# Designing a minibinder against an NSE1 homolog

The target is the non-structural maintenance of chromosomes element 1 homolog from Branchiostoma.

Target sequence: MVMIIGLARKTRRGSESEDARSLQWEKYQSTVTMATAMTDAHRMFLQSIMTHGALKAREVKALYKKCCETFRRPLEHDNLGKFVNEINHHVGPFSMMIQKGVSEEDGVQYYALVNMMESDITRLASDYTETELEFFKKVLDLIVDSDTGVASSTDVLNLTDQLYEEQNRKMRKKEAEDVIRRMVRDRWLNEHQGEISLSVRGILELKPYLTDHYKEDIRQCCLCEQIALKGQLCQSDTCEAKMHYFCANRYFRDKDQPRCPRCKAEWDHMVISQGANGHSQTEETPASQTQGRKRKVPSRH

Starting binder: MDEDEEEWFEEIFEFALNKLLSEEEQEEIFSNERYLDPFMDLFFPSDTSDEERRRLRRILRRALRRIRRRRR

Folding the sequences together gives this model.
Amino acid sequence: MVMIIGLARKTRRGSESEDARSLQWEKYQSTVTMATAMTDAHRMFLQSIMTHGALKAREVKALYKKCCETFRRPLEHDNLGKFVNEINHHVGPFSMMIQKGVSEEDGVQYYALVNMMESDITRLASDYTETELEFFKKVLDLIVDSDTGVASSTDVLNLTDQLYEEQNRKMRKKEAEDVIRRMVRDRWLNEHQGEISLSVRGILELKPYLTDHYKEDIRQCCLCEQIALKGQLCQSDTCEAKMHYFCANRYFRDKDQPRCPRCKAEWDHMVISQGANGHSQTEETPASQTQGRKRKVPSRH
Amino acid sequence: MDEDEEEWFEEIFEFALNKLLSEEEQEEIFSNERYLDPFMDLFFPSDTSDEERRRLRRILRRALRRIRRRRR
């Protein structure tokens, strides 16, 4: 992934790494020489996705069509994937990749240009102090440990007490509010009615950190195989299957008797009707079992 | 290349430097022309002249200075 940059550093450090670095550099040069050259259609697409951040799949398809029309590249119905792969071949040496992910907020697929290096948290160090990054790690702990994939803003601000007690790092609650505001602005976090969650950008760019640090505490949707911080758990005590709400809704729409795809246990107490989301109530057992947050759509920018 | 295009490339470079590349990766790219030219080739139109390439290098360095000034 980080071939050019890694090769340069290892060459400067010592001789015993030079054979591996020279081989990687030779592979990169051979790959660039043999690969389809990056065209202006690819450059327009790359630059547009950079400046827009994460784009919905529909928007990506429209952008692809626009780039092809602008530079007279023939359109083929199923060639977006090939086009993106061509770009990824050229940006890969710089640790960049256009990746797909699902937003847990609306169930829509997104594309984002991401950095794929393992230490994505340390990458944020260009925008955030070491104390702010340690605070963010505690926010992630709170989100991952929750059953709902969200944390209240009050609980998030109270993490400053733990940060001080556990690490001797001082952060006032007003400073924590500012960090959260900046992380929402920078699209690392979502805030909705006082609840904080990890954004689609956060899930995509932090995937190596999340899987390595949380291991089995992070579950993947058993239908789409992407990380699922929100969703529905199988009701069998011995099954660990989890599904995004939107994935479950699509999967069970045509089925007479909803059953867990892994253990075949009955999948009941779930809202399968259209429009259900992470804040939906169970149709048969309102309020007394699981209390969702009050559903009001706030106006947010 | 006109001033609107130069401003666009400055925005693209600032985004890449701020959001996609670490300080370490930035240092590697800027210290070695074997990596700088391929990086810039991701963004430059195919008909970019040598003079335009020199201007784009200056724009990229300006974006880096602005980002380093903001870090403290």

Nothing here has been measured: every structure and every effect on binding is a computed prediction.

## The hydrophobic surface from target Phe94 to Met50

For p.Phe9Ser, p.Glu28Phe and p.Leu42Val together, the predicted effect on binding is about nil, so the starting design stays. Binder Leu42 rests against target His90, Val91 and Phe94, while the shorter valine keeps only His90. Binder position 28 trades target Ile5 and Ala8 for Arg21, and position 9 gives up a marginal contact with target Gln47. As the binder resettles, its Ala16 and Leu21 reach target Met50 and Met96, respectively, which may offset the losses.

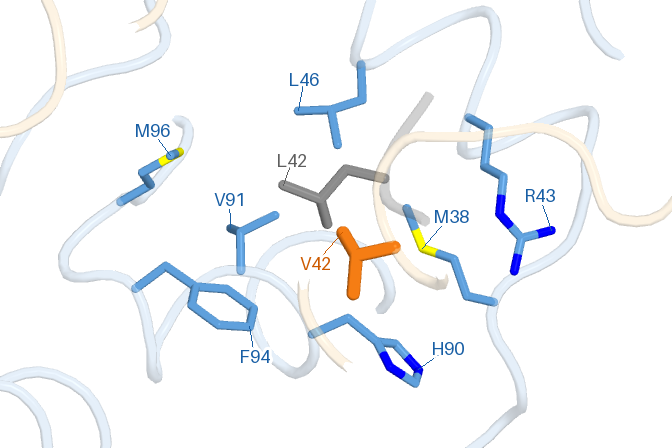
The p.Leu42Val change near target His90, Val91 and Phe94, with the old side chain gray, the new one orange and target residues blue. These views use one predicted model apiece and draw its polar contacts as dashes; the discussion ignores those that don't recur across predictions.

The combination of p.Phe15Leu, p.Lys19Arg and p.Leu20Phe is predicted to be highly favorable for binding, and becomes the best design so far. Binder Leu15 keeps target Met50 and adds Thr51. Binder Lys19 forms a salt bridge with target Asp127, whereas the arginine pairs with target Glu205, despite the like charge of target Arg201 nearby. Binder Phe20 loses target Val114 but retains Met50, Met96, Leu113 and a backbone hydrogen bond to Asn115. Its larger ring may fill this hydrophobic patch better, although the binder also moves and no single change can take the credit.

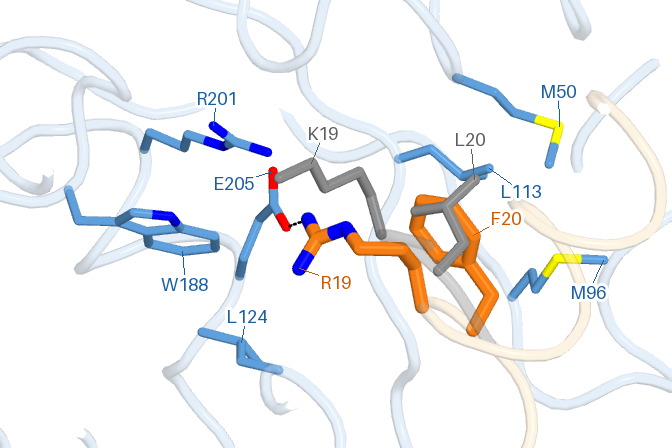
The p.Leu20Phe and p.Lys19Arg changes among target Met50, Met96, Leu113, Arg201 and Glu205.

## The binder's third helix

According to the prediction, the mutant with p.Leu42Gln and p.Phe43Trp binds far worse than the best design so far. Binder Leu42 normally meets target His90, Val91 and Phe94, and binder Phe43 lies against target Gln47 and Met50. The mutant cannot be placed reliably, so its contacts are unknown. A polar amide may suit this greasy surface poorly, and tryptophan may be too bulky.

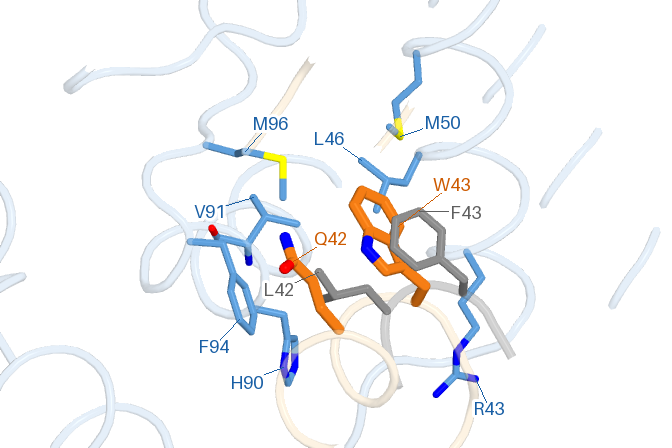
The p.Leu42Gln and p.Phe43Trp changes, overlaid on the earlier pose near target Leu46, Met50 and Phe94.

If p.Ser22Thr, p.Glu23Gln and p.Phe39Ile are introduced, binding is expected to weaken sharply. No dependable placement emerges for this mutant. Beforehand, binder Ser22 only grazes target Glu118 and binder Glu23 has no lasting partner, so suspicion falls on binder Phe39. Its ring lies against target Phe94, an aromatic pairing that a branched isoleucine may not replace.

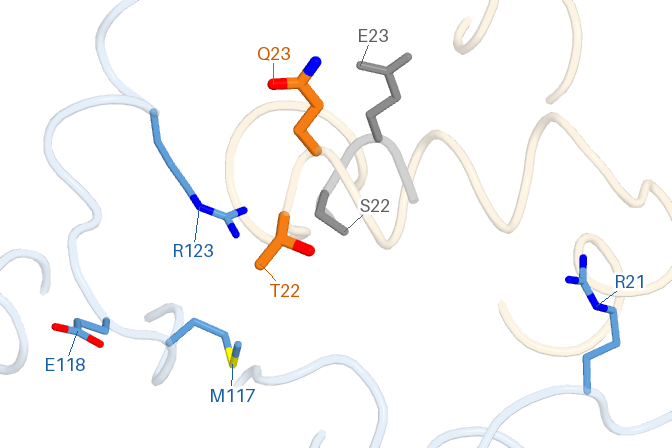
The p.Ser22Thr and p.Glu23Gln changes with target Arg21, Met117, Glu118 and Arg123.

Comparing p.Arg34Met plus p.Leu42Phe with the best design so far, the predicted binding advantage lies heavily with the existing design. The mutant's position on the target is uncertain. Since binder Arg34 has no stable contact to lose, the likelier cause is at position 42, where a rigid ring may not fit leucine's space beside target His90, Val91 and Phe94.

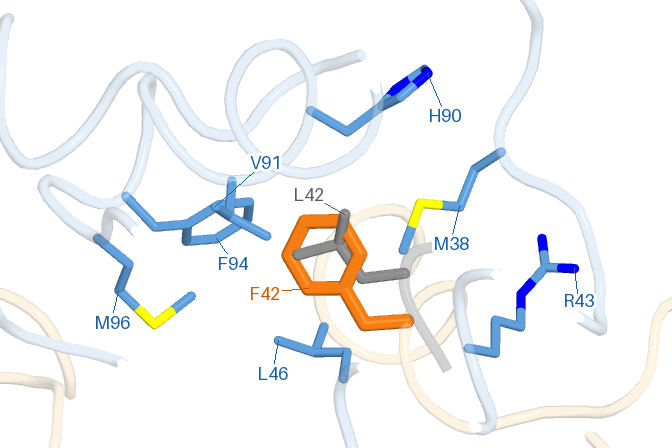
The p.Leu42Phe change near target Met38, Leu46, His90, Val91 and Phe94.

## Polar contacts at target Gln47, Asn115 and Glu205

With p.Trp8Tyr and p.Arg61Gln, the modelled interaction with the target benefits, and both changes join the best design so far. Binder Tyr8 preserves tryptophan's hydrogen bond to target Gln47, though binder positions 8 and 15 both let go of target Thr51. Meanwhile, binder Ala16 gains target Met50 and binder Leu42 gains target Leu46. The smaller ring may let the helices settle more snugly. Binder position 61 stays off the target with either residue, but an indirect contribution remains possible.

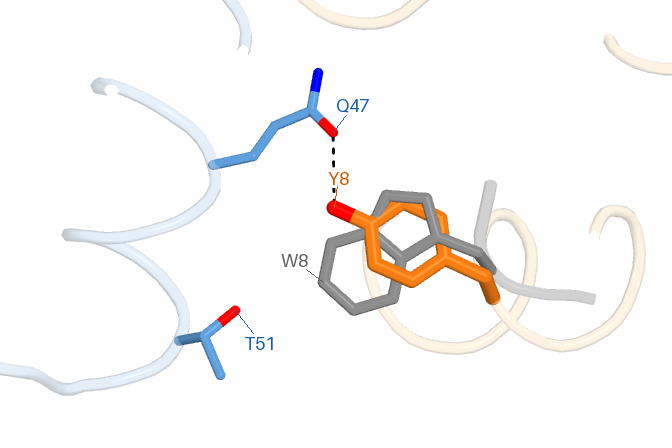
The p.Trp8Tyr change beside target Gln47 and Thr51.

The binding prediction for p.Ser22Tyr, p.Glu24Leu and p.Glu25Asn is a large loss. Binder Tyr22 reaches target Met117, position 24 remains unengaged, and binder Asn25 lacks glutamate's hydrogen bonds to target Ser95 and Asn115. The binder also moves, taking its Ile12 and Phe20 off target Met50. Uncovering that methionine may cost more than the new contacts return.

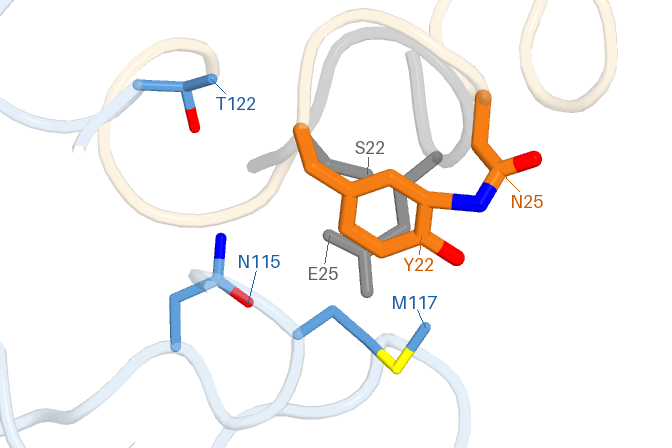
The p.Ser22Tyr and p.Glu25Asn changes near target Asn115, Met117 and Thr122, with the old binder overlaid on the new pose.

Together, p.Arg19Tyr, p.Tyr35Met and p.Phe43Gln are computed to be very unfavorable for binding. The binder sits in a different arrangement, its Tyr19 touching target Met50, Met96, Leu113 and Arg123, with a hydrogen bond to Glu205 replacing the salt bridge. Binder Met35 loses target Trp25, and binder Gln43 hydrogen-bonds to target Gln47 but no longer covers Met50. One residue can thus gain partners while the design as a whole declines.

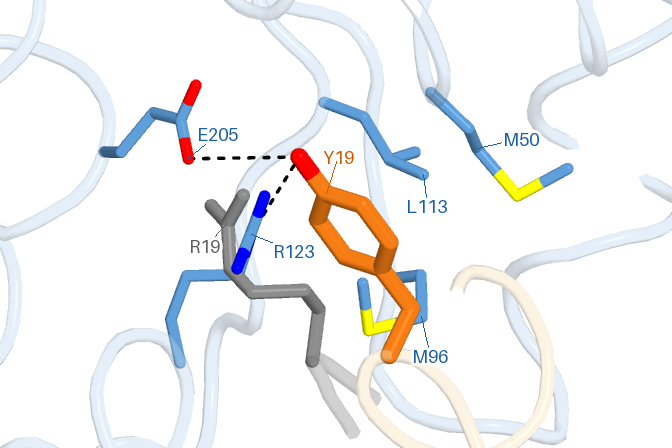
The p.Arg19Tyr change near target Met50, Met96, Arg123 and Glu205, with the old binder overlaid on the new pose.

## The loop beside target Asp40

According to the prediction, the mutant with p.Ser46Ala and p.Glu51Ala binds much like the best design so far, and is not kept. Binder Ala46 loses serine's side-chain hydrogen bond to target Asp40 but retains the backbone one, suggesting that the hydroxyl adds little. Binder position 51 has no regular partner before or after.

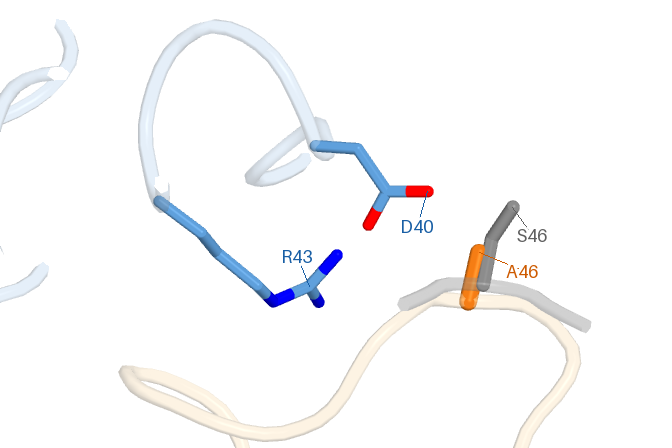
The p.Ser46Ala change beside target Asp40 and Arg43.

## Around target Phe94 and Trp25

If p.Ile29Leu, p.Phe39Trp and p.Leu42Ile enter the binder, binding is expected to weaken. Binder Trp39 still meets target Phe94, but position 29 loses it. Binder Ile42 keeps target Met38, Val91 and Phe94 while giving up Leu46, His90 and a backbone hydrogen bond to Gln47. All three replacements are hydrophobic, which suggests that shape matters here too.

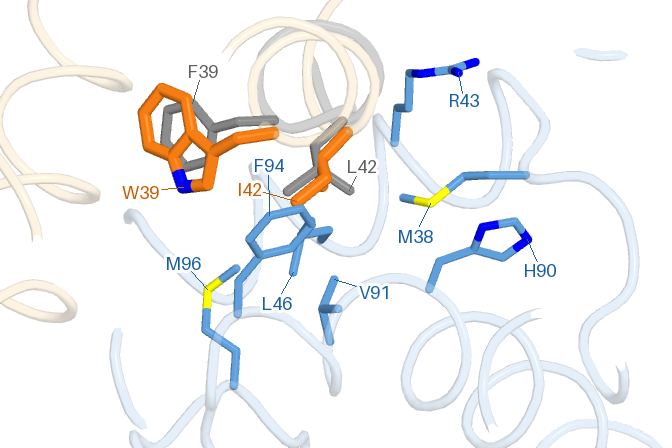
The p.Leu42Ile and p.Phe39Trp changes near target Met38, Leu46, His90, Val91 and Phe94.

Setting p.Glu25Met, p.Pro38Gln and p.Ser46Ala against the best design so far gives a tie in predicted binding, and none is carried forward. Binder Met25 exchanges hydrogen bonds to target Ser95 and Asn115 for contact with Phe94, which binder Gln38 also meets more fully than proline does. Binder Ala46 again holds target Asp40 through the backbone. Either the new packing compensates, or the lost bonds matter little.

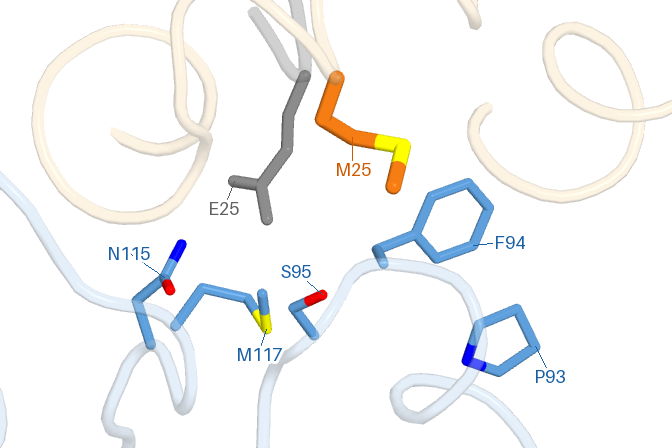
The p.Glu25Met change near target Phe94, Ser95 and Asn115.

With p.Glu25Thr and p.Tyr35Lys, the modelled interaction is essentially unaffected, so the best design so far stands. Binder Thr25 likewise swaps its hydrogen bonds for contact with target Phe94. Binder Lys35 leaves target Trp25 and only brushes Phe94. Neither original side chain appears indispensable, so the earlier losses involving these positions may owe more to the accompanying changes.

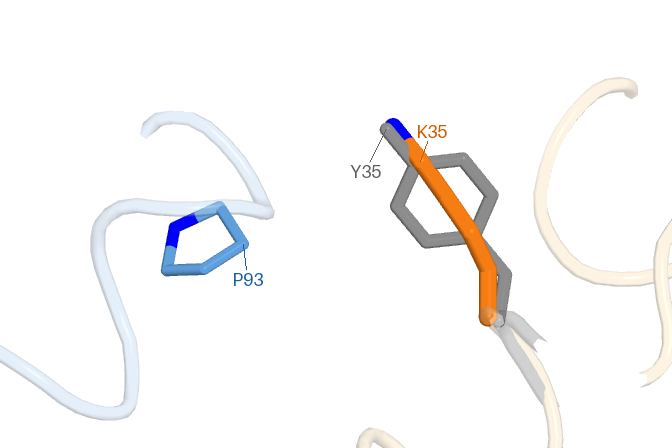
The p.Tyr35Lys change near target Pro93, with the old binder overlaid on the new pose.

For p.Asn32Asp, p.Tyr35Phe and p.Ser46Ala, the binding prediction shows no real difference, and the mutant is set aside. Binder position 32, previously unpaired, forms a salt bridge with target Arg21. Binder Phe35 keeps target Trp25, and binder Ala46 keeps the backbone bond to target Asp40. The added salt bridge brings no evident reward, perhaps because water competes for charges at the edge of an interface.

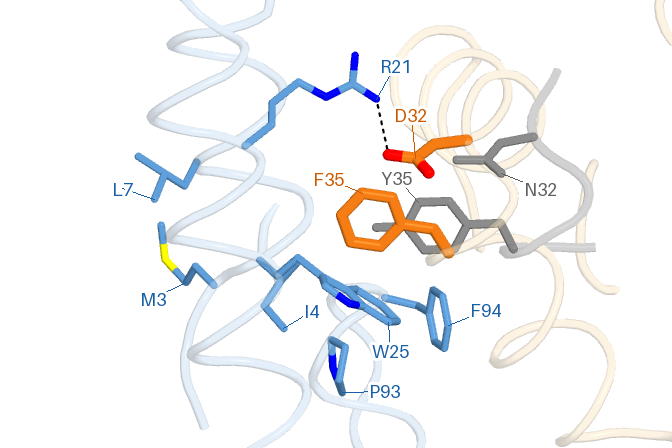
The p.Tyr35Phe and p.Asn32Asp changes near target Leu7, Arg21, Trp25 and Phe94.

The pair p.Ile29Tyr and p.Phe39Val is predicted to be strongly unfavorable for binding. Both original binder residues touch target Phe94; afterward only the small valine does. The binder repositions, its Ile12 and Ala16 leaving target Met50, and its Phe20 reaching target Val91 and Phe94 but losing the backbone bond to Asn115. Altered packing around target Phe94 seems to unsettle the binder's first helix as well.

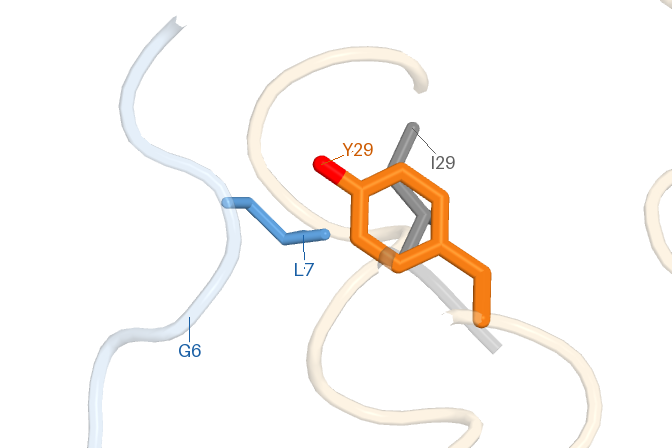
The p.Ile29Tyr change near target Gly6 and Leu7, with the old binder overlaid on the new pose.

## Target Gln47 and the wider interface

According to the prediction, the mutant with p.Arg19Asp, p.Glu25Leu and p.Phe43Asp binds far worse than the best design so far. It has no trustworthy placement, so only the old contacts offer clues. Binder Asp19 would put a negative charge where arginine pairs with target Glu205, and binder Asp43 would put another against hydrophobic target Met50. Binder Leu25 cannot make glutamate's hydrogen bonds, though other mutants tolerate that loss.

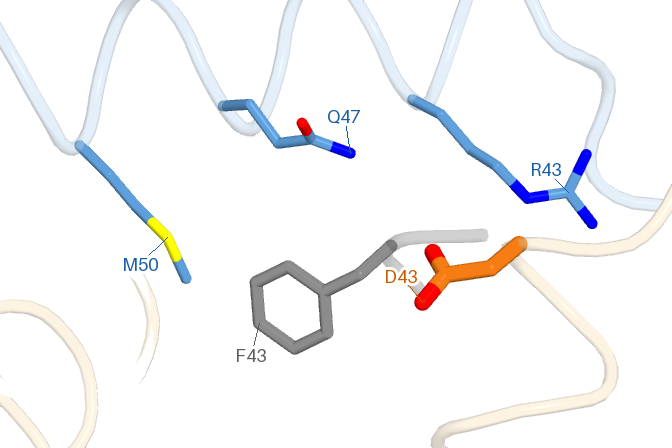
The p.Phe43Asp change, overlaid on the earlier pose near target Arg43, Gln47 and Met50.

If p.Phe9Tyr and p.Pro38Gln are introduced, binding is expected to stay about the same, and neither is kept. Binder position 9 goes from no consistent contact to a faint one with target Gln47. Binder position 38 goes from skimming target Phe94 to resting on Trp25. Both positions appear peripheral.

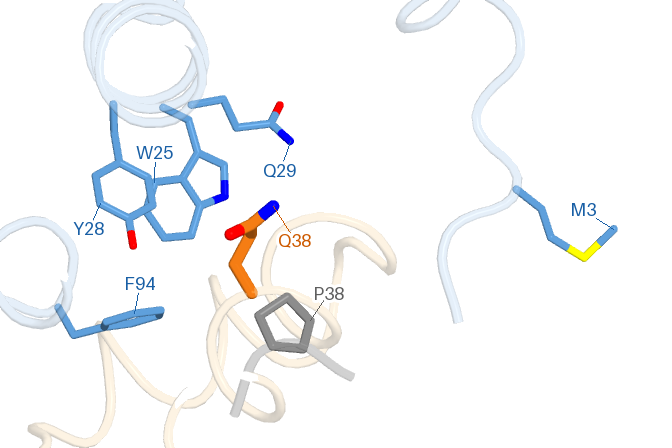
The p.Pro38Gln change near target Trp25, Tyr28 and Phe94.

## The interface as a whole

The best design overall carries p.Trp8Tyr, p.Phe15Leu, p.Lys19Arg, p.Leu20Phe and p.Arg61Gln. It is predicted to bind far better than the starting design, with a confidently modelled interface.

Final binder: MDEDEEEYFEEIFELALNRFLSEEEQEEIFSNERYLDPFMDLFFPSDTSDEERRRLRRILQRALRRIRRRRR

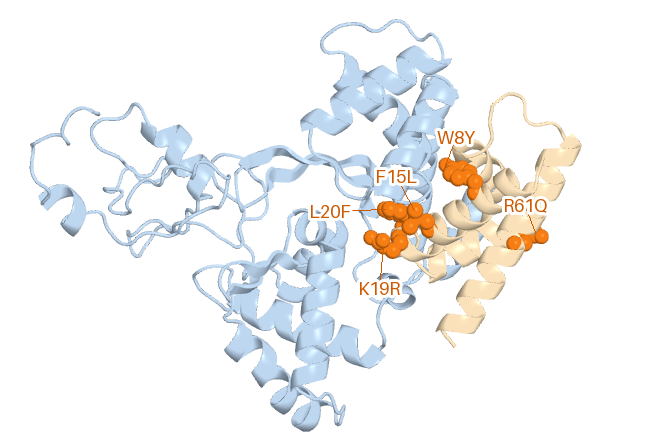
The final complex, with the target pale blue, the binder pale orange and side chains that differ from the start as orange spheres.

The predictions favor a binder that covers the hydrophobic surfaces around target Met50 and Phe94 together. On the binder's first helix, Ile12, Leu15, Ala16 and Phe20 gather around target Met50, with the phenylalanine also reaching target Met96 and Leu113. Flanking them, binder Tyr8 hydrogen-bonds to target Gln47 and the positive binder Arg19 pairs with target Glu205. The gains come from grouped changes, so their individual shares are unknown.

Farther along the binder, the predictions favor isoleucine at 29, phenylalanine at 39 and leucine at 42 against target Phe94, and phenylalanine at 43 against target Gln47 and Met50. Backbone hydrogen bonds to target Asp40, Arg43 and Gln47 support this packing. Binder positions 9, 25, 35, 38 and 46 each tolerate some substitution.

The predictions disfavor mutants that pull the first helix off target Met50, put polar or charged side chains at binder positions 42 and 43, or resize the rings at 39 and 43. Position 42 accepts valine in one mutant of the starting design, but mutants with isoleucine or phenylalanine there fare worse, so a matching shape appears to count for more than added hydrophobic bulk.